The surface this binder covers is made of two helices and their neighboring loops, where acidic side chains sit alongside alanines and leucines. It belongs to the divalent-cation tolerance protein CutA from Roseobacteraceae. The binder is a 65-residue minibinder that lays two helices of its own across the site.

Target sequence: MTQPPPMGAVGAAKTRGVSARHNLPVDLNTGVTDHPVMHIIDIWVNCPSIDTADAITDALLDQQLIACANRYAPIQSAYVWDGGIQREQEHPLLLKTRADLAQQVEDAVRALHPYDVPPIIRIEATANADYLAWVHAVTRSM

Starting binder: PVPESQLSPNERIILRLIRLGQELGASDEQIARVVAKHIARYERRLAREARRRSGLDDDLDEEDQ

This is the structural model for those sequences.
């Protein structure tokens, strides 16, 4: 039974700090190859109507700018404006896409959203590798 | 072109869907499909709201909730 050691033969100095955290090959060149990005971008948009949320969803899926959209039940939003607390019903929309598509998604959301300056929040998220691969497979190439 | 301030909210969404598709290089057919999907969803929602206001169907329409 001759199992050679894994690819640790190179650079014992490079593995000096890895001995405490080595479990998988660390892909430090993420983002410089065609491999799926280790991160997805969650984009949250609060929409003033279901029609706006559905239009964004349909347009972005048809253009393959996002992998999926989740439209949540309506919420009550509270915020400070004009010296007081305002309350409004909003429709949260979560869009999932690749990091390299996030700006295009934001631009498309701004084009469809009725506000001049809609709140568009990006959150980096990690996920299981097979989910990340699927996100890459269903979204457009750059 | 008609100023957007004179459009209903739904008409404004339709206009913006068309402009976005053109900007992204979508074909006329792709744009038409997206607009048609929007109109169909909008009309179904209005019909469901009309049934709910009549009191005949407020619990049976859970699929769109």
């Amino acid at each position: 039974m001759t199992q050679p050691p894994p690819m640790g033969a190179v650079g014992a100095a490079k593995t000096r700090g890895v001995s405490a955290r080595h479990n998988l090959p660390v892909d430090l060149n993420t983002g410089v190859t065609d491999h799926p990005v280790m991160h997805i971008i969650d984009i949250w948009v609060n929409c003033p109507s279901i029609d706006t949320a559905d239009a964004i969803t349909d347009a972005l899926l048809d253009q393959q700018l996002i992998a999926c959209a989740n439209r949540y039940a309506p919420i009550q939003s509270a915020y400070v404006w004009d010296g007081g607390i305002q309350r409004e019903q909003e429709h949260p929309l979560l869009l999932k896409t690749r990091a390299d598509l996030a700006q295009q998604v934001e631009d498309a959301v701004r084009a469809l959203h009725p506000y001049d300056v809609p709140p568009i929040i990006r959150i980096e998220a990690t996920a299981n590798a097979d989910y990340l691969a699927w996100v890459h497979a269903v979204t457009r190439s750059m | 072109p008609v100023p957007e301030s004179q459009l209903s909210p739904n008409e404004r969404i339709i206009l913006r869907l068309i402009r976005l598709g053109q900007e992204l290089g979508a074909s006329d057919e792709q744009i038409a499909r997206v607009v048609a999907k929007h109109i169909a969803r909008y009309e179904r929602r209005l019909a469901r709201e009309a049934r709910r206001r009549s009191g005949l169907d407020d619990d049976l329409d859970e699929e769109d909730q």

Every structure and outcome here is a computed view of the interface, and none was measured in a lab. Each variant is made from the best binder so far, called the parent sequence, and changes always refer to binder residues.

We begin with S5E/A36N. Neither S5, in a loop, nor A36, in helix 2, keeps steady contact with the target. With both changes in place, predicted binding is stronger than for the starting binder, and this becomes the parent sequence. The new residues make no lasting contact either, so the contacts leave the gain unexplained.

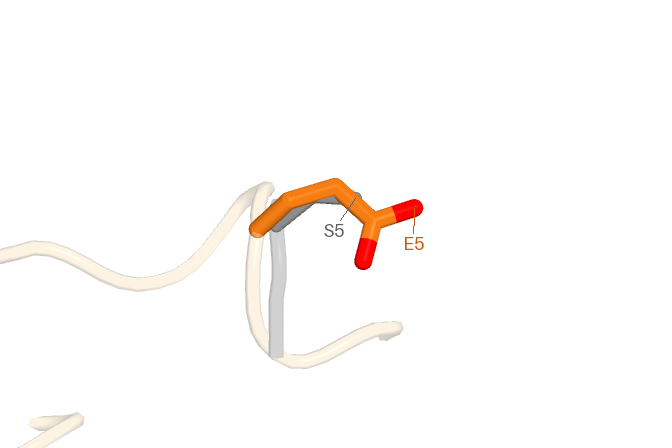
S5E, with the old side chain gray and the new one orange; target residues, blue in close-ups, are too distant to appear here. Only one of the repeated predictions is pictured each time, with dashes for its possible hydrogen bonds; the text goes by what most predictions agree on, which may be fewer bonds.

R16V/R33N/R41H/Q65S replaces a loop glutamine and three arginines. R16 rests on target L112 and hydrogen-bonds to the backbone of target H113, R33 forms a salt bridge with target D62, and R41 pairs with target D54 and D58. The variant is predicted to be a much weaker binder, with no reliable placement on the target. Losing positive charge opposite an acidic surface is a plausible cause, though no single change can be blamed.

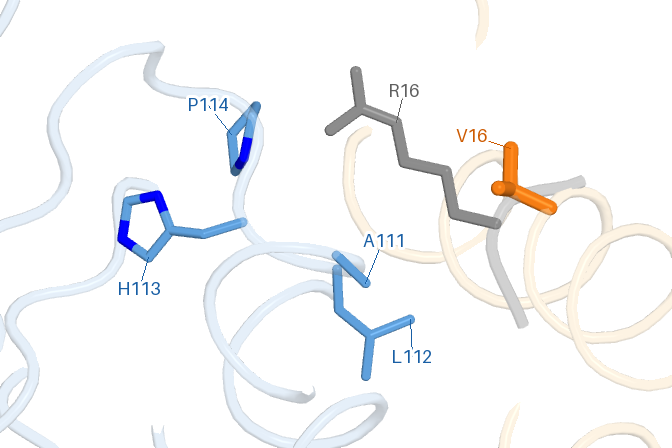
R16V, overlaid on the parent's pose beside target A111, L112, H113 and P114.

I13T alters a helix 1 residue that lies against target D51. Its predicted effect on binding is a large reduction, and the binder has no well-defined position. Threonine branches like isoleucine but is smaller and polar, which suggests that nonpolar bulk matters here, even next to an aspartate.

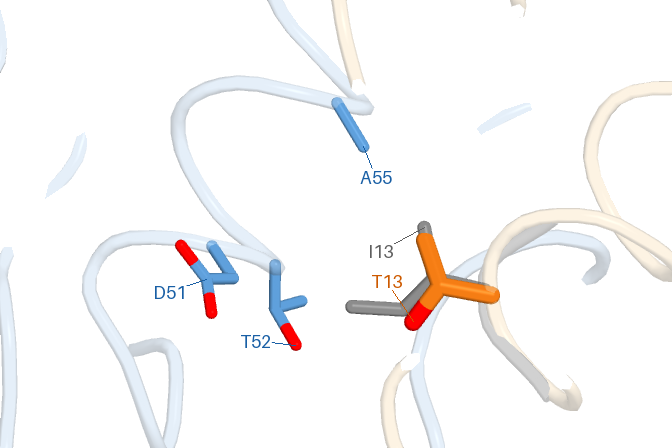
I13T, overlaid on the parent's pose near target D51, T52 and A55.

In L17E/R41E, the leucine being replaced touches target A55 and L112, and the arginine pairs with target D54 and D58. Following these changes, the modelled complex is far less stable and its arrangement uncertain. Either could be responsible: one puts a charge against nonpolar side chains, and the other sets an acid opposite acids.

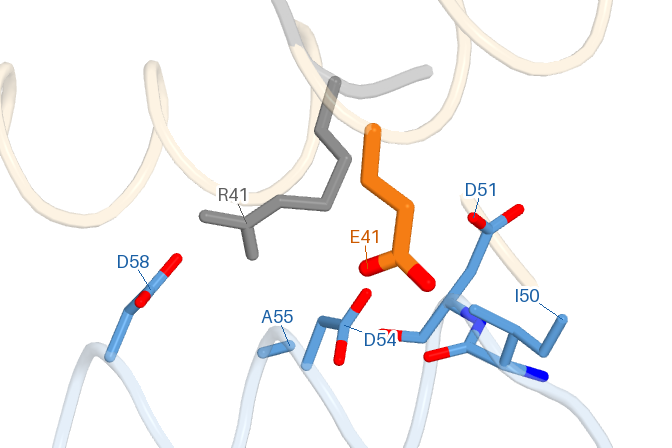
R41E, overlaid on the parent's pose near target D51, D54 and D58.

V2I/N10L changes a loop residue and a helix 1 residue, neither in regular contact with the target. The pair is expected to leave binding about as it is, and the parent sequence stays. Binder H38 now settles against target A55, but I2 and L10 stay off the interface, which may be why little changes.

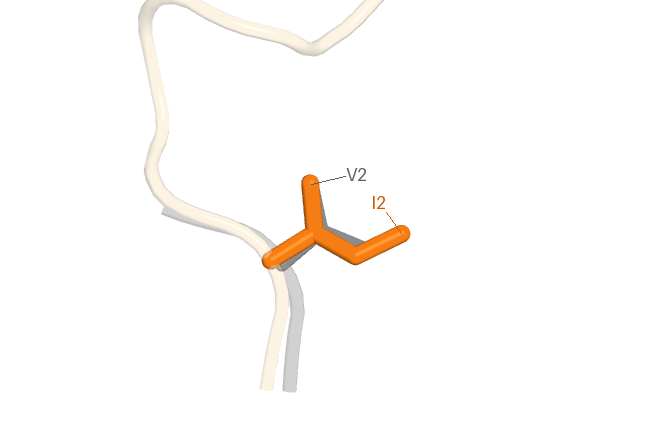
V2I, with no target residue near enough to show.

Next is L24M, at a helix 1 position that leans on target Q63. Predicted binding holds roughly steady, and the change is not kept. Methionine retains that contact and also reaches target L65, but a little extra nonpolar contact apparently adds little here.

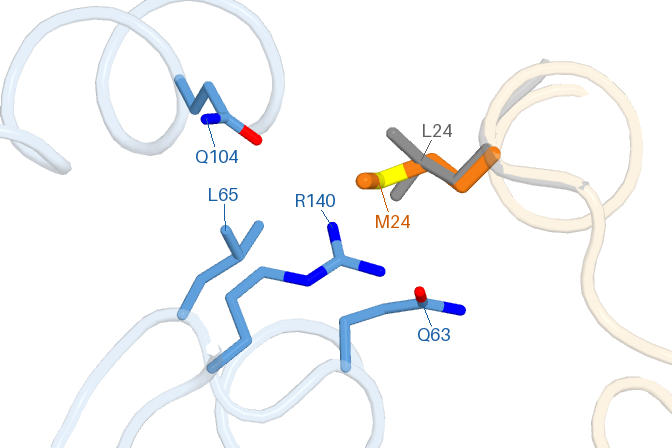
L24M with target Q63, L65, Q104 and R140.

N10L/L20F/H38F/E62D combines two positions off the interface with two on it: L20 sits against target A108 and L112, while H38 only grazes target D51 and A55. With these changes in place, computed binding is stronger, and all four enter the parent sequence.

F20 keeps the leucine's partners and adds target A59 and Q63, while F38 lies across target D51, D54 and A55. Binder Y42 gains target D51, binder R16 trades its backbone hydrogen bond for contact with target P114, and binder L17 loses target L112. The phenylalanines are the likeliest contributors, since small alanines leave room for a broad ring to approach a helix, but neither is tested alone.

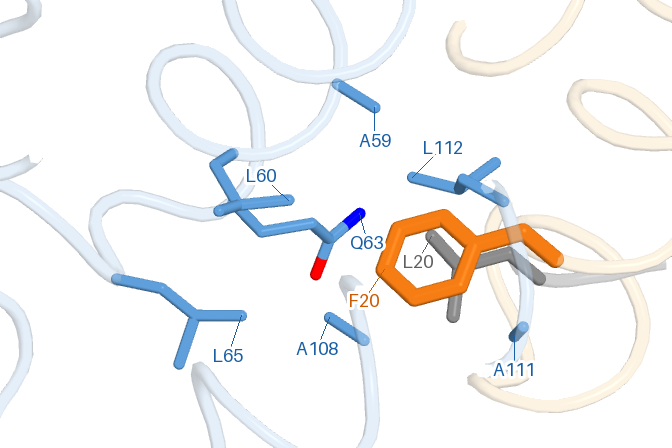
L20F among target residues including A59, Q63, A108 and L112.

L17I/L24M changes two helix 1 leucines, which touch target A55 and Q63 respectively. This variant is predicted to be by far the weaker binder, and it finds no dependable position. L24M was neutral in the previous parent sequence, so suspicion falls on L17I. Isoleucine branches closer to the backbone and may fit poorly where leucine fits well.

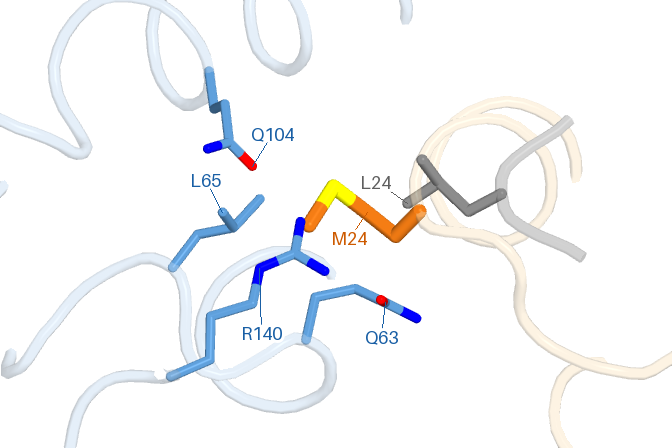
L24M, overlaid on the parent's pose near target Q63, L65, Q104 and R140.

R33A/K37E acts on helix 2, where R33 forms a salt bridge with target D62 and K37 rests against target D58. The computed effect is a large reduction in binding, with no trustworthy bound structure. Removing two positive charges and adding a negative one probably suits this row of aspartates badly.

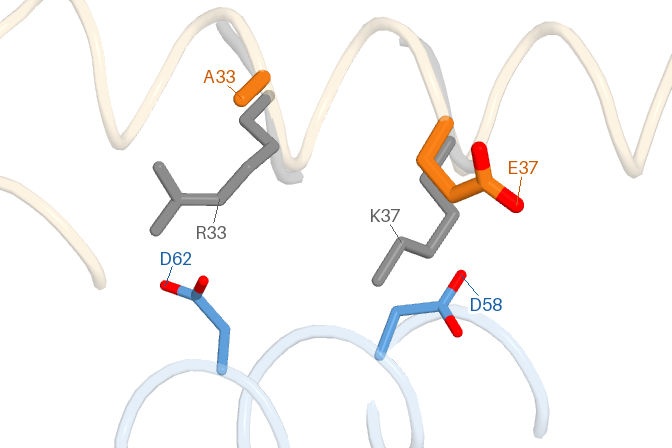
R33A/K37E, overlaid on the parent's pose opposite target D58 and D62.

L24Q puts a polar amide in place of the leucine touching target Q63. Following this change, the modelled complex is much more stable, and it becomes the parent sequence. Q24 still lies against target Q63 and adds a hydrogen bond to target R140. That bond, which neither leucine nor methionine made, is the likely source of the gain. Meanwhile binder Q30 comes into contact with target D62 and binder R33 loses its salt bridge there, so that bridge appears dispensable.

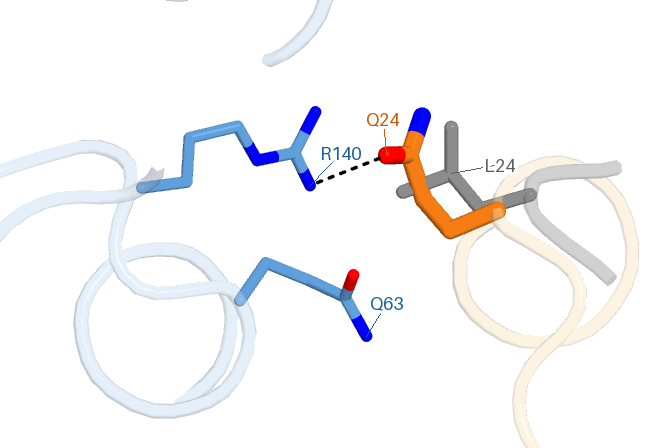
L24Q with target Q63 and R140.

F38S/R45V replaces the ring covering target D51, D54 and A55, along with an arginine that touches target I50 and pairs with target D51. It is expected to weaken binding sharply. No clear binding arrangement emerges, plausibly because helix 2 gives up both a broad packing surface and a salt bridge.

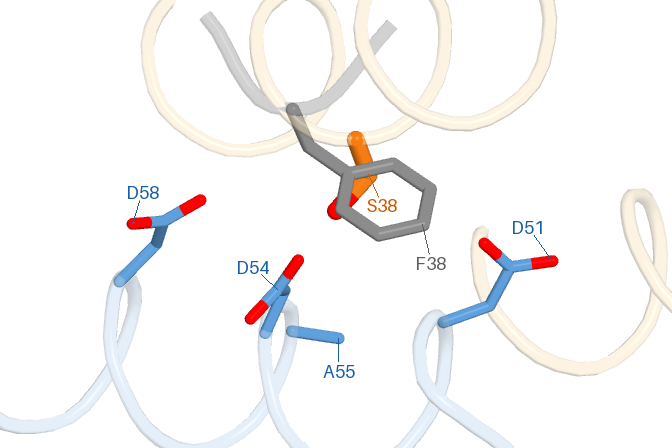
F38S with target D51, D54, A55 and D58.

I13V/F20M/Q24L/F38L changes four interface residues. I13 touches target D51, F20 spans target A59, Q63, A108 and L112, Q24 engages target Q63 and R140, and F38 covers target A55 and nearby aspartates. Predicted binding deteriorates severely, and the binder's placement is unresolved. All the replacements are hydrophobic, but that seems insufficient when both rings, a hydrogen bond and some bulk at position 13 go together.

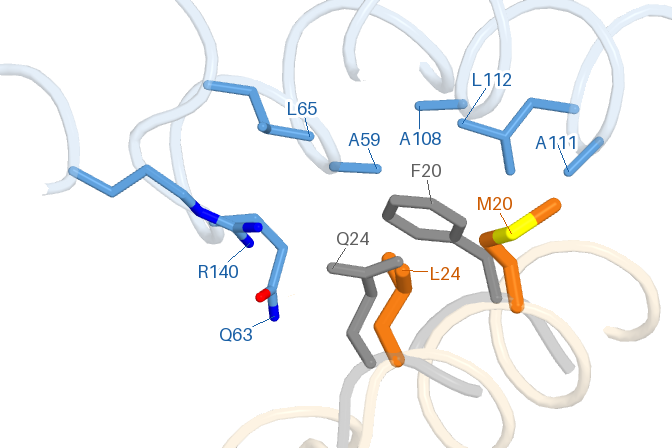
F20M and Q24L, overlaid on the parent's pose near target A59, Q63, A108, L112 and R140.

I13R/F38Q changes two residues that share target D51 as a partner, with F38 also reaching target D54 and A55. With this pair in place, predicted binding is far weaker, and no convincing complex forms. Arginine beside an aspartate looks attractive, but any attraction apparently fails to make up for the lost nonpolar packing.

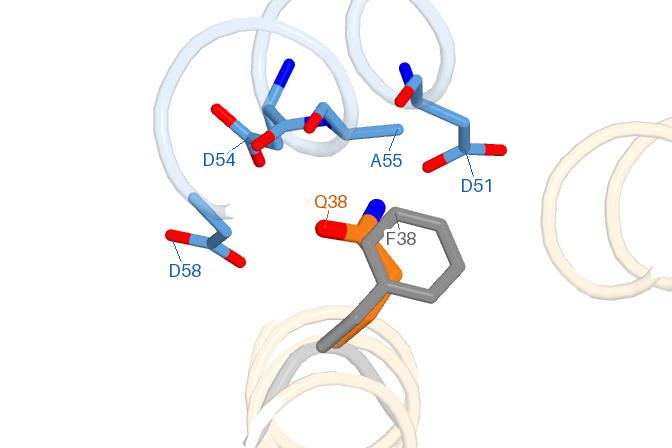
F38Q, overlaid on the parent's pose near target D51, D54, A55 and D58.

F38E changes only the ring over target D51, D54 and A55. The variant is expected to be a much weaker binder than the parent sequence, and it cannot be placed with confidence. Glutamate both removes the ring and brings negative charge among aspartates, so lost packing and repulsion may each contribute.

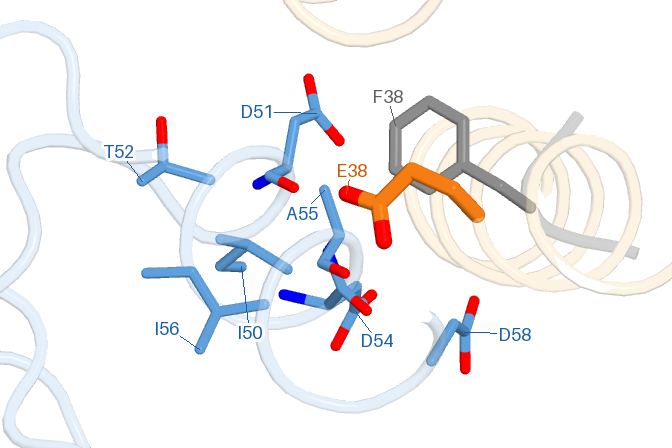
F38E, overlaid on the parent's pose among target residues including D51, D54, A55 and D58.

G21L/Y42H replaces a helix 1 glycine with no steady contact and a helix 2 tyrosine resting on target D51. The predicted effect is an improvement, and both changes are carried forward. L21 reaches target Q63, while H42 keeps the contact with target D51 and adds a hydrogen bond to it. Binder L17 shifts from target A55 to A59, and binder V34 loses touch with target D58. Either new interaction could help, as could leucine's greater tendency to form a helix.

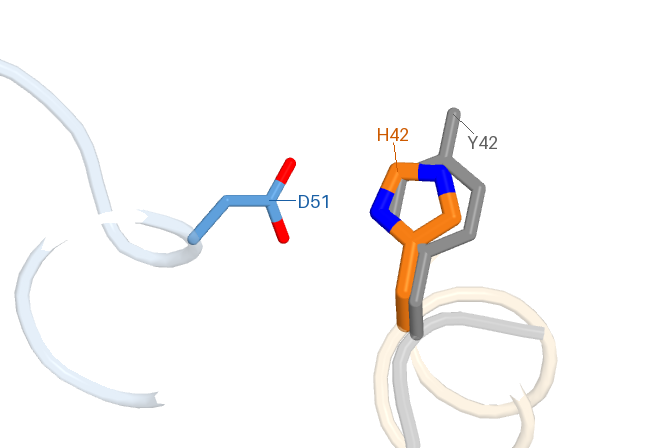
Y42H beside target D51.

L17A shortens the leucine now lying against target A59 and L112. Following this change, the computed complex is far less stable, with no settled geometry. Alanine is probably too short to bridge the two target helices, which fits the losses seen when other variants replaced this leucine.

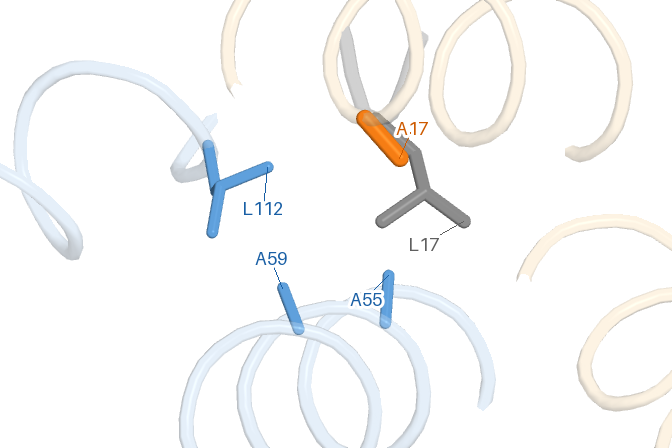
L17A, overlaid on the parent's pose near target A55, A59 and L112.

The best design overall is the G21L/Y42H variant, which also carries S5E/A36N, N10L/L20F/H38F/E62D and L24Q. Its interface is confidently modelled, and it is predicted to bind far better than the starting binder.

Final binder: PVPEEQLSPLERIILRLIRFLQEQGASDEQIARVVNKFIARHERRLAREARRRSGLDDDLDDEDQ

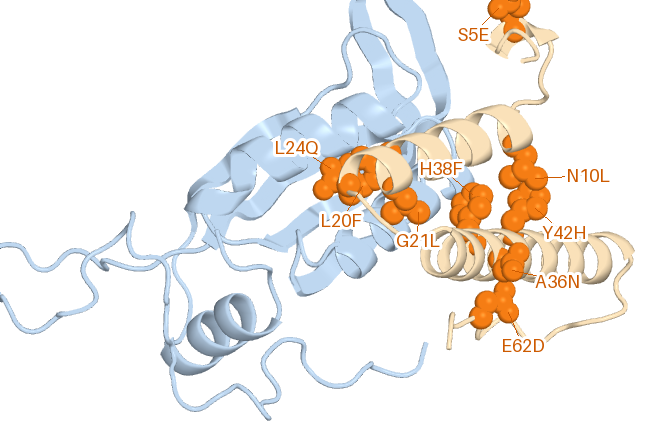
The final complex, with the target pale blue, the binder pale orange and side chains that differ from the start as orange spheres.

On binder helix 1, the predictions favor well-fitted nonpolar side chains: isoleucine at 13 against target D51, and leucine at 17 and phenylalanine at 20 over the patch formed by target A59, A108 and L112. Binder R16 and L21 flank them, touching target L112 and Q63 respectively. At position 24 they favor glutamine, which can hydrogen-bond to target R140 and is the one gain traced to a single change.

On helix 2, they favor phenylalanine at 38 over target A55, surrounded by partners for the aspartates. Binder R41 and R45 form salt bridges with target D58 and D51, while binder Q30 and H42 hydrogen-bond to target D62 and D51, and binder V34 also rests on target D62. The individual value of these supporting contacts is less certain, since none was tested alone. The predictions argue against shrinking the side chains at 13, 17 and 38 or making them polar, and against stripping positive charge from, or adding acids to, the face that meets the target's aspartates.